The target was a SnoaL-like domain-containing protein.

Target sequence: MSNKEIVVKAMKEFFVDRDHNAIEKYWQENYIQHNPGMIDGHPGLRDILKNSIDSGFKWEPGIFVESGDLVIAHSEVHGWGPNPLIVVDIFRFEDGKIAEHWDVVQEEVPASKTASGNSMTSFNRKGSDK

Starting nanobody, numbered sequentially along the chain: QVQLQESGGGLVQPGGSLRLSCAASGDFSSIKTVGWYRQAPGHQRELVAVKFRGGGAHYTESVKGRFTISRDNARKMVYLQMNSLKPEDTAVYYCNANEFYFPFLTNSPYSYWGQGTQVTVSS

A model of the two together, with the target as the first chain:
């Protein structure tokens, strides 16, 4: 299973299924977390699941970059705010598990409000009927 | 930083109502989400409701349709209207505020807590 496939399964099993077993299955025990609101390791992930509710969470990745032990995903996320979020996640792998994570998060601006008319997602470009 | 102080708890009969208030001081404008948590004796603290700045409220299943969270940015207040109260709602209720949308974090230096207010629902 590729590191990209592991990311996709981890995101589903952890956030959508809210399966506590996903933590030990996909993350290193002492994985390093760079999101400014989170702490390191499994305790941070357990905190998220302990307090999670069904908010209509949806993770829609579009662009992936895989290089060595790194996976980068550019995605749209629903359910974590009044508007969708545009998220870049960076995962570093060791021994088939997530060892380190960074992200960058921005509130989505609809295509009708962007200067270019292009959406912030990888799914819609100016001049596309999609 | 934000400091939070809850009020409005008390003793109520089953089927009754209470309105909890949470007064914030400090930089409330930096707060992206507000919430209410509760802790019954011998239990872990659990999320009851969360509200995003600008809209959207979400509730744990056991309180949907009975509880309503609201936020008054001008007065720096967070409220929890609790209707149709049940004995299982008995707990200390804590107001929570977070500087980040992501999300339901309790163990963060950017997550702020009040001291709690007791709600007791006795038959």
């Amino acid at each position: 299973m590729s590191n990209k496939e592991i990311v996709v399964k981890a995101m589903k099993e952890f956030f959508v299924d809210r399966d506590h077993n996903a933590i030990e299955k996909y993350w290193q025990e002492n994985y390093i977390q760079h999101n400014p609101g989170m702490i390191d390791g499994h305790p941070g992930l357990r905190d998220i699941l302990k307090n999670s509710i069904d908010s209509g969470f949806k993770w829609e990745p579009g662009i992936f970059v895989e290089s060595g032990d790194l996976v980068i995903a550019h995605s749209e996320v629903h359910g974590w705010g009044p508007n969708p979020l545009i998220v870049v996640d960076i995962f570093r792998f060791e021994d088939g598990k997530i060892a380190e994570h960074w992200d960058v998060v921005q509130e989505e601006v609809p295509a009708s409000k962007t200067a270019s008319g292009n959406s912030m997602t990888s799914f819609n470009r100016k001049g596309s009927d999609k | 930083q934000v400091q939070l102080q809850e009020s409005g708890g008390g003793l109520v009969q089953p089927g009754g109502s209470l309105r909890l208030s949470c007064a914030a001081s400090g930089d409330f404008s930096s707060i992206k989400t507000v919430g209410w948590y509760r802790q019954a004796p011998g239990h872990q603290r659990e999320l009851v409701a969360v509200k995003f700045r600008g809209g959207g409220a979400h509730y744990t299943e056991s309180v949907k349709g009975r509880f309503t969270i609201s936020r008054d940015n001008a007065r720096k207040m967070v409220y929890l209207q609790m209707n149709s109260l049940k004995p299982e709602d008995t707990a200390v209720y804590y107001c929570n505020a977070n500087e980040f949308y992501f999300p339901f974090l309790t163990n963060s230096p950017y997550s702020y807590w009040g001291q709690g207010t007791q709600v007791t629902v006795s038959s």

All complexes were modeled, so every structure and binding outcome below is a prediction, not a measurement.

## Mutant 1

Under the CDR3 mutations F100W, F102A and T106I, predicted affinity fell sharply from the starting baseline. In the baseline, F100 lay against target P36 and G37, F102 against target F15, M38, I48 and W80, and T106 hydrogen-bonded to target D47. The mutant could not be placed reliably, so lost hydrophobic bulk and a lost hydroxyl were only possible explanations.

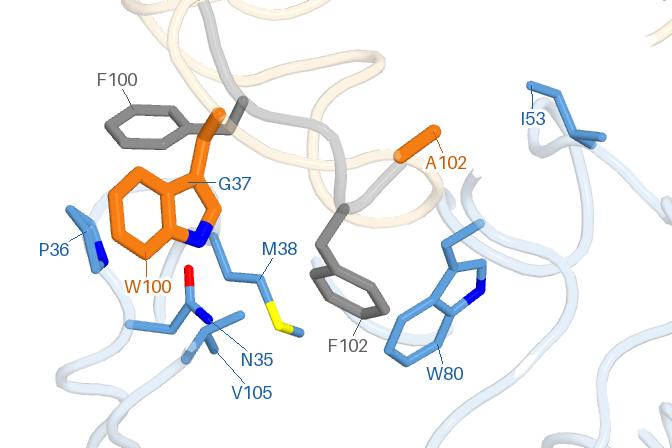
F100W and F102A near target P36, G37, M38 and W80, with old side chains gray, new ones orange and target residues blue. In every panel, a dashed line is a polar contact in that particular model; the text goes by what most predictions agree on, which may be fewer bonds.

## Mutant 2

The CDR2 pair V50T and G56A was a winner for predicted binding and became the baseline. V50 had only grazed target I53, whereas T50 packed against it; position 56 made no lasting contact in either form. Binder H58 gained a hydrogen bond to the backbone of target D54, while Y101 lost target E107. Closer CDR2 contact may have outweighed that loss.

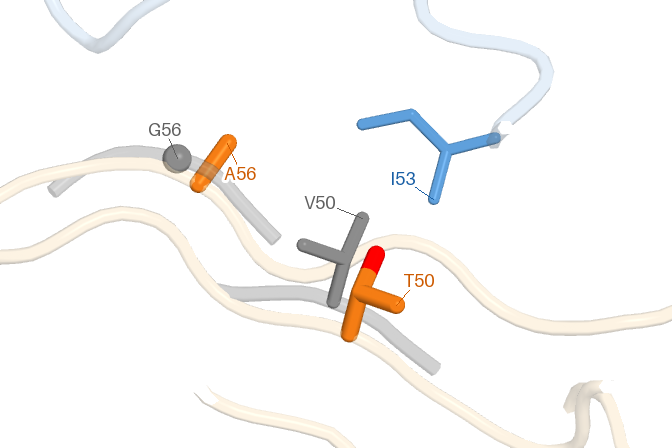
V50T and G56A with target I53.

## Mutant 3

Between the baseline and the mutant carrying F104G and N107T, the mutant was predicted to bind far better, and it was carried forward. N107 had only brushed target I39 and D47; T107 packed against both and hydrogen-bonded to D47 through side chain and backbone. F104 had made little contact in the baseline, and glycine may have let the loop settle. The pose shifted, bringing binder Y101 onto target L85 and V105 and giving framework Y37 a hydrogen bond to the backbone of target N51.

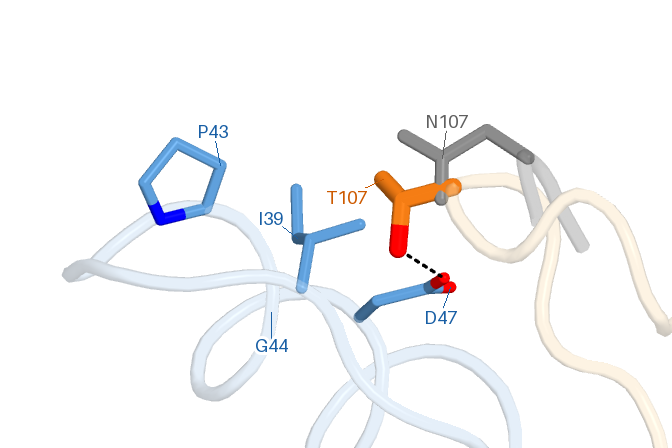
N107T with target I39, P43, G44 and D47.

## Mutant 4

With F100L and P103Q, predicted affinity dropped steeply, and the baseline stood. L100 kept target P36 but lost G37. P103 had rested on target W80 and formed a backbone hydrogen bond to target S52, whereas Q103 held no stable contact in the shifted pose. Both mutations removed rings that may have fitted these surfaces better than flexible side chains.

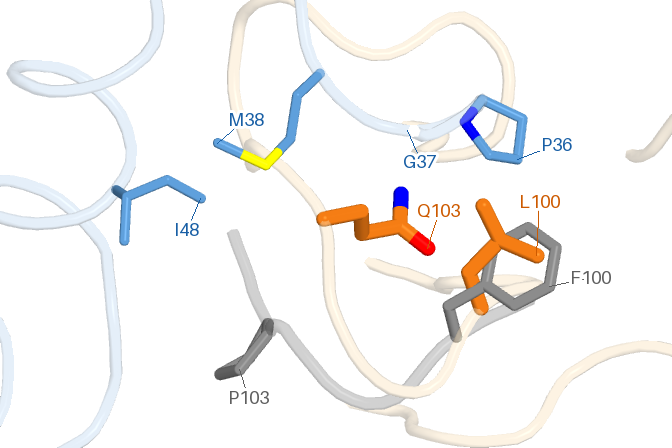
P103Q and F100L near target P36, G37, M38 and I48, with the old binder overlaid on the new pose.

## Mutant 5

P103Y with T106P was a heavy loser for predicted binding. Y103 still touched target W80 and hydrogen-bonded to target S55 and the G79 backbone. P106, lacking both a hydroxyl and a backbone NH, packed against target D47 and N51 but lost threonine's hydrogen bonds to D47. Binder F102 also left target M38 and I48. The new bonds apparently did not offset these losses.

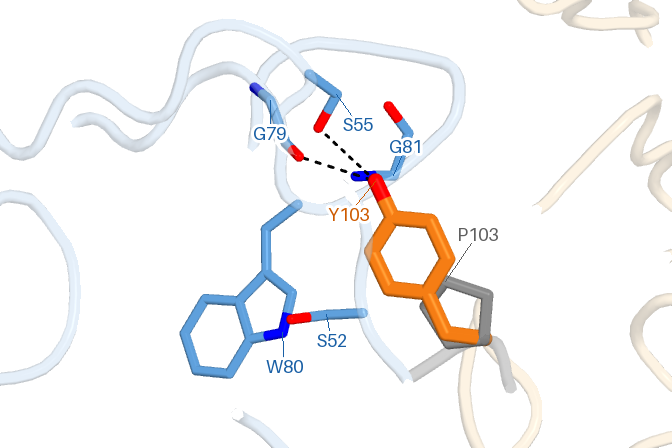
P103Y with target S52, S55, G79 and W80.

## Mutant 6

Set against the mutant with A57R and L105M, the baseline was by far the better predicted binder. A57 had barely reached target P82, and R57 found no steady partner. M105 packed against target D47 and I48 just as leucine had. Binder P103 lost its contacts with target S52 and W80, but the mutated residues' own contacts did not explain the decline.

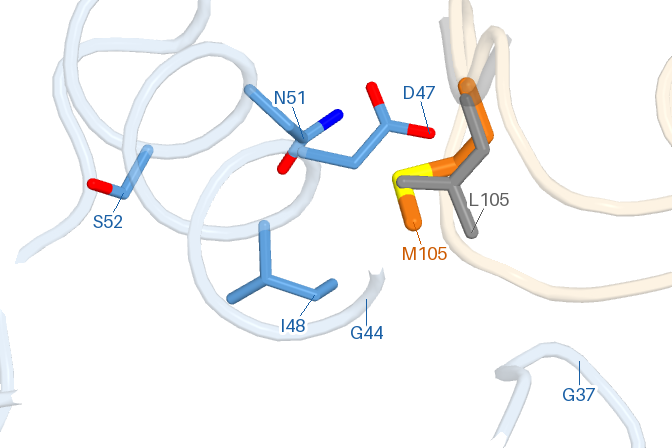
L105M with target D47, I48 and N51.

## Mutant 7

Under F102K and T106G, modeled affinity fell sharply, and no dependable pose emerged. F102 had sat among target N35, M38, I48 and W80, a largely hydrophobic site where a lysine charge would probably be costly. Glycine also removed the hydroxyl that T106 had offered target D47.

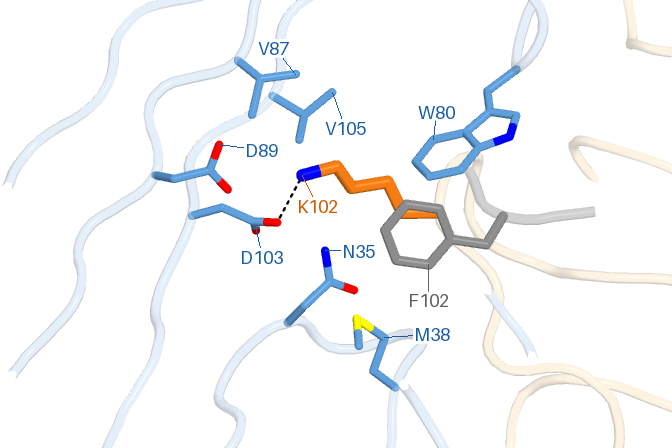
F102K near target N35, M38 and W80.

## Mutant 8

The pair Y101D and P103V lost heavily in predicted binding. Y101 had packed against target L85 and V105; D101 instead touched target P82 and brought a negative charge close to target E107, probably causing repulsion. V103 packed against target S52 and W80 and formed backbone hydrogen bonding with W80. The pose shifted, and binder F102 traded target N35 and M38 for L85 and V105.

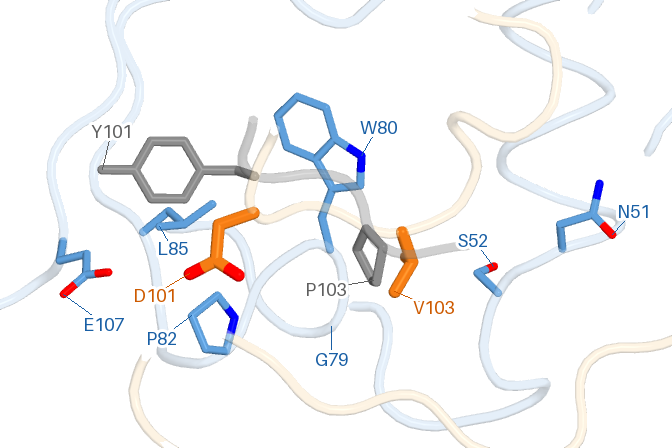
P103V and Y101D with target S52, W80, P82, L85 and E107.

## Mutant 9

Of the baseline and the mutant combining A57T, G104Y and T107D, the baseline was predicted to bind far better. The mutant had no reliable pose. A57 and G104 had made only marginal contacts, whereas T107 had hydrogen-bonded to target D47. Aspartate could have repelled that acidic partner, and tyrosine at 104 could have crowded the loop.

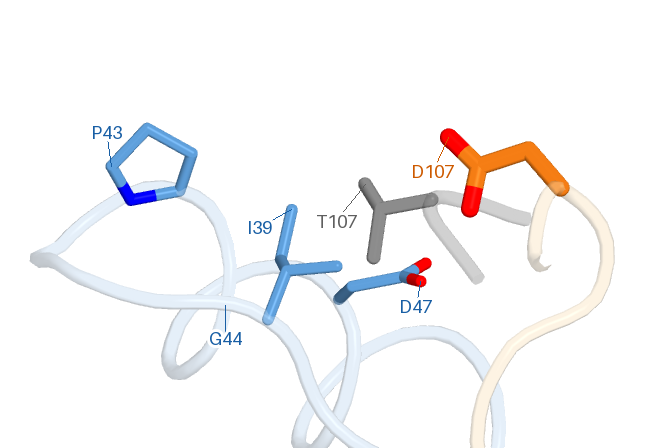
T107D near target I39 and D47.

## Mutant 10

With Y101W, F102M and T107Q, predicted affinity rose, and this mutant became the baseline. Where tyrosine had touched target L85 and V105, W101 spread across target W80, G81, P82, L85 and E107 and hydrogen-bonded to E107. M102 kept target M38 and W80 but gave up N35 and I48. Q107 retained target I39 and the backbone hydrogen bond to D47. In the shifted pose, framework Q44 hydrogen-bonded to target K50. The broad indole ring was a plausible source of the gain, though it was not tested alone.

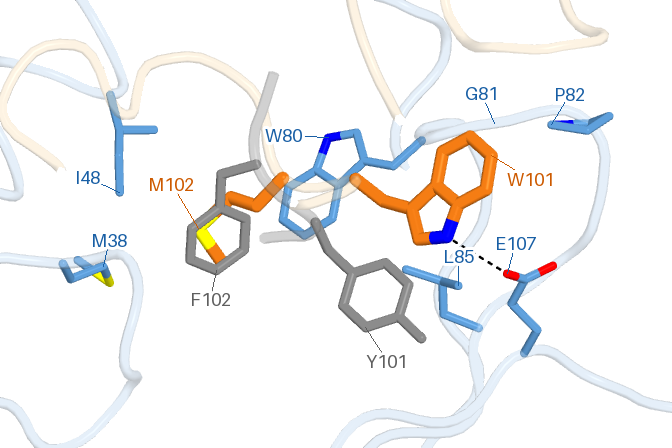
Y101W and F102M with target M38, W80, G81, P82, L85 and E107.

## Mutant 11

R53I with M102T came out a heavy loser for predicted binding. R53 had only skimmed target P82, and I53 made no lasting contact. The shorter, more polar T102 kept target W80 but exchanged M38 for N51, suggesting a poorer fit to the hydrophobic site. The pose moved, and framework Y37 and Q44 lost target N51 and K50, respectively.

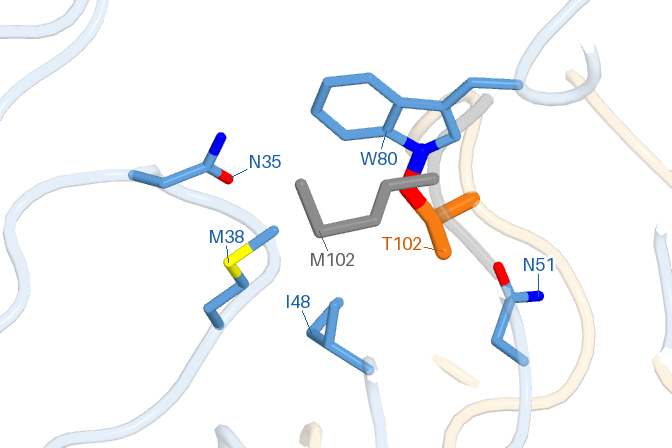
M102T with target M38, N51 and W80.

## Mutant 12

Compared with the mutant bearing Y59F and M102V, the baseline was much the stronger predicted binder. Y59 had scarcely touched target I53, and F59 had no stable partner. V102 remained hydrophobic and kept target W80 but no longer reached M38. Together with the threonine result, this suggested that length mattered at 102. Framework Y37, Q44 and L47 also lost contacts.

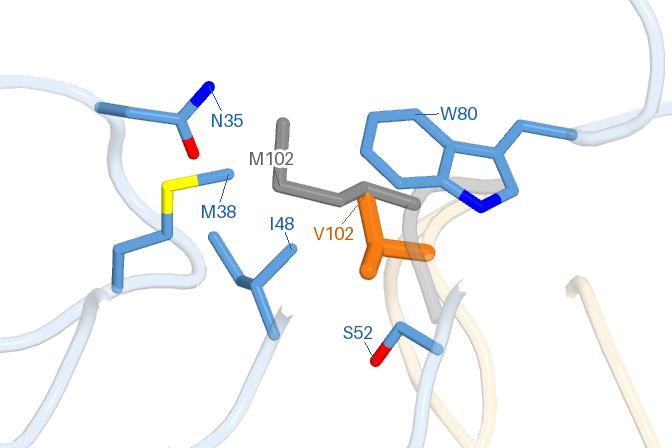
M102V near target M38 and W80.

## Mutant 13

Under W101Q, G104P and T106Y, computed affinity dropped steeply, and the binder adopted a different pose. Q101 merely grazed target W80, giving up tryptophan's broad contact. P104 lost glycine's backbone hydrogen bond with target I48, which proline could not donate, and Y106 lost target D47 and N51. Any of these losses could have displaced the loop.

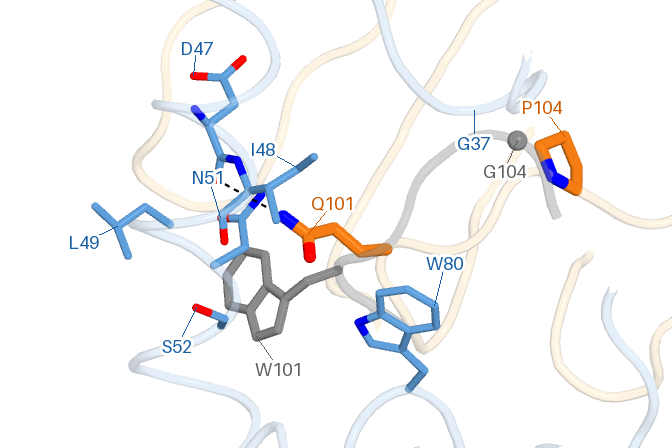
W101Q and G104P near target I48, N51 and W80, with the old binder overlaid on the new pose.

## Mutant 14

The CDR2 pair R53F and G54S was a loser for predicted binding by a wide margin. Both original residues had lain at the fringe of target P82; S54 stayed there, and F53 made no steady contact. Framework Y37, Q44 and L47 lost contacts with target N51, K50 and S52, respectively, but the local changes offered no clear explanation.

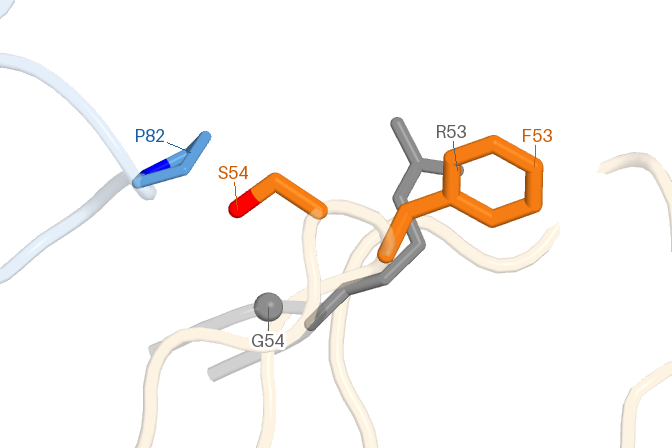
G54S and R53F with target P82.

## Mutant 15

Between the baseline and the mutant with F100L and W101Y, the predictions strongly favored the baseline. L100 again kept target P36 and lost G37. Y101 packed against target L85, V105 and E107 but lost W80, G81, P82 and the hydrogen bond to E107. Smaller side chains appeared to cover both patches less well, although their effects could not be separated.

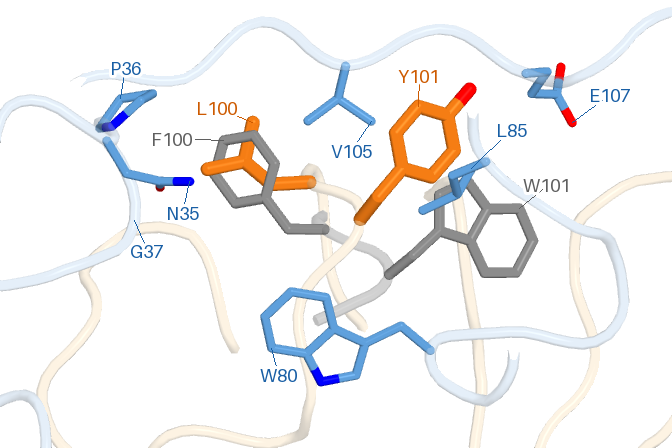
W101Y and F100L with target P36, G37, W80, L85 and E107.

## Mutant 16

With F100T and G104M, predicted affinity fell sharply. T100 lost both target P36 and G37. M104 packed against target I48, N51 and W80 but lacked glycine's backbone hydrogen bond with I48, and framework hydrogen bonds to target K50 and N51 disappeared. The added packing evidently did not compensate.

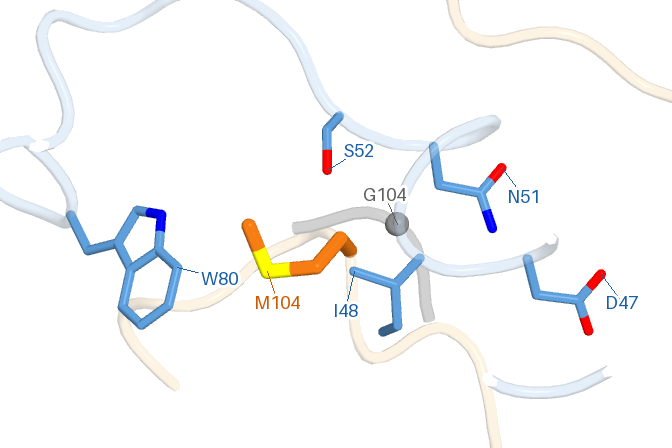
G104M with target I48, N51 and W80.

## Design preferences

Mutant 10 was the best design, carrying V50T, G56A, Y101W, F102M, F104G and N107Q relative to the start. It was predicted to bind far better than the starting nanobody, with a confidently modeled interface.

Final sequence: QVQLQESGGGLVQPGGSLRLSCAASGDFSSIKTVGWYRQAPGHQRELVATKFRGGAAHYTESVKGRFTISRDNARKMVYLQMNSLKPEDTAVYYCNANEFWMPGLTQSPYSYWGQGTQVTVSS

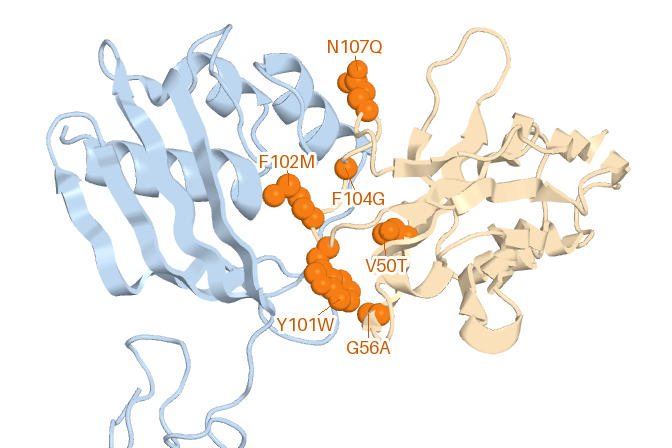
The final complex, with the target pale blue, the binder pale orange and side chains that differ from the start as orange spheres.

Because mutations were always combined, preferences at single positions remained inferences. CDR3 carried most of the interface. The predictions favored phenylalanine at 100 against target P36 and G37, tryptophan at 101 across target W80, P82, L85 and E107, and a large hydrophobic residue at 102, methionine or phenylalanine, spanning target M38 and W80. They also favored proline at 103 against target W80, glycine at 104 beside target I48, and neutral polar residues bonding to target D47: threonine at 106 and threonine or glutamine at 107. Binder Y37, Q44, L47, F52 and H58 added support along target K50 to S55.

The predictions disfavored designs with acidic residues near target D47 or E107, short or charged residues at 102, bulk or proline at 104, or any tested replacement of F100, P103 or T106.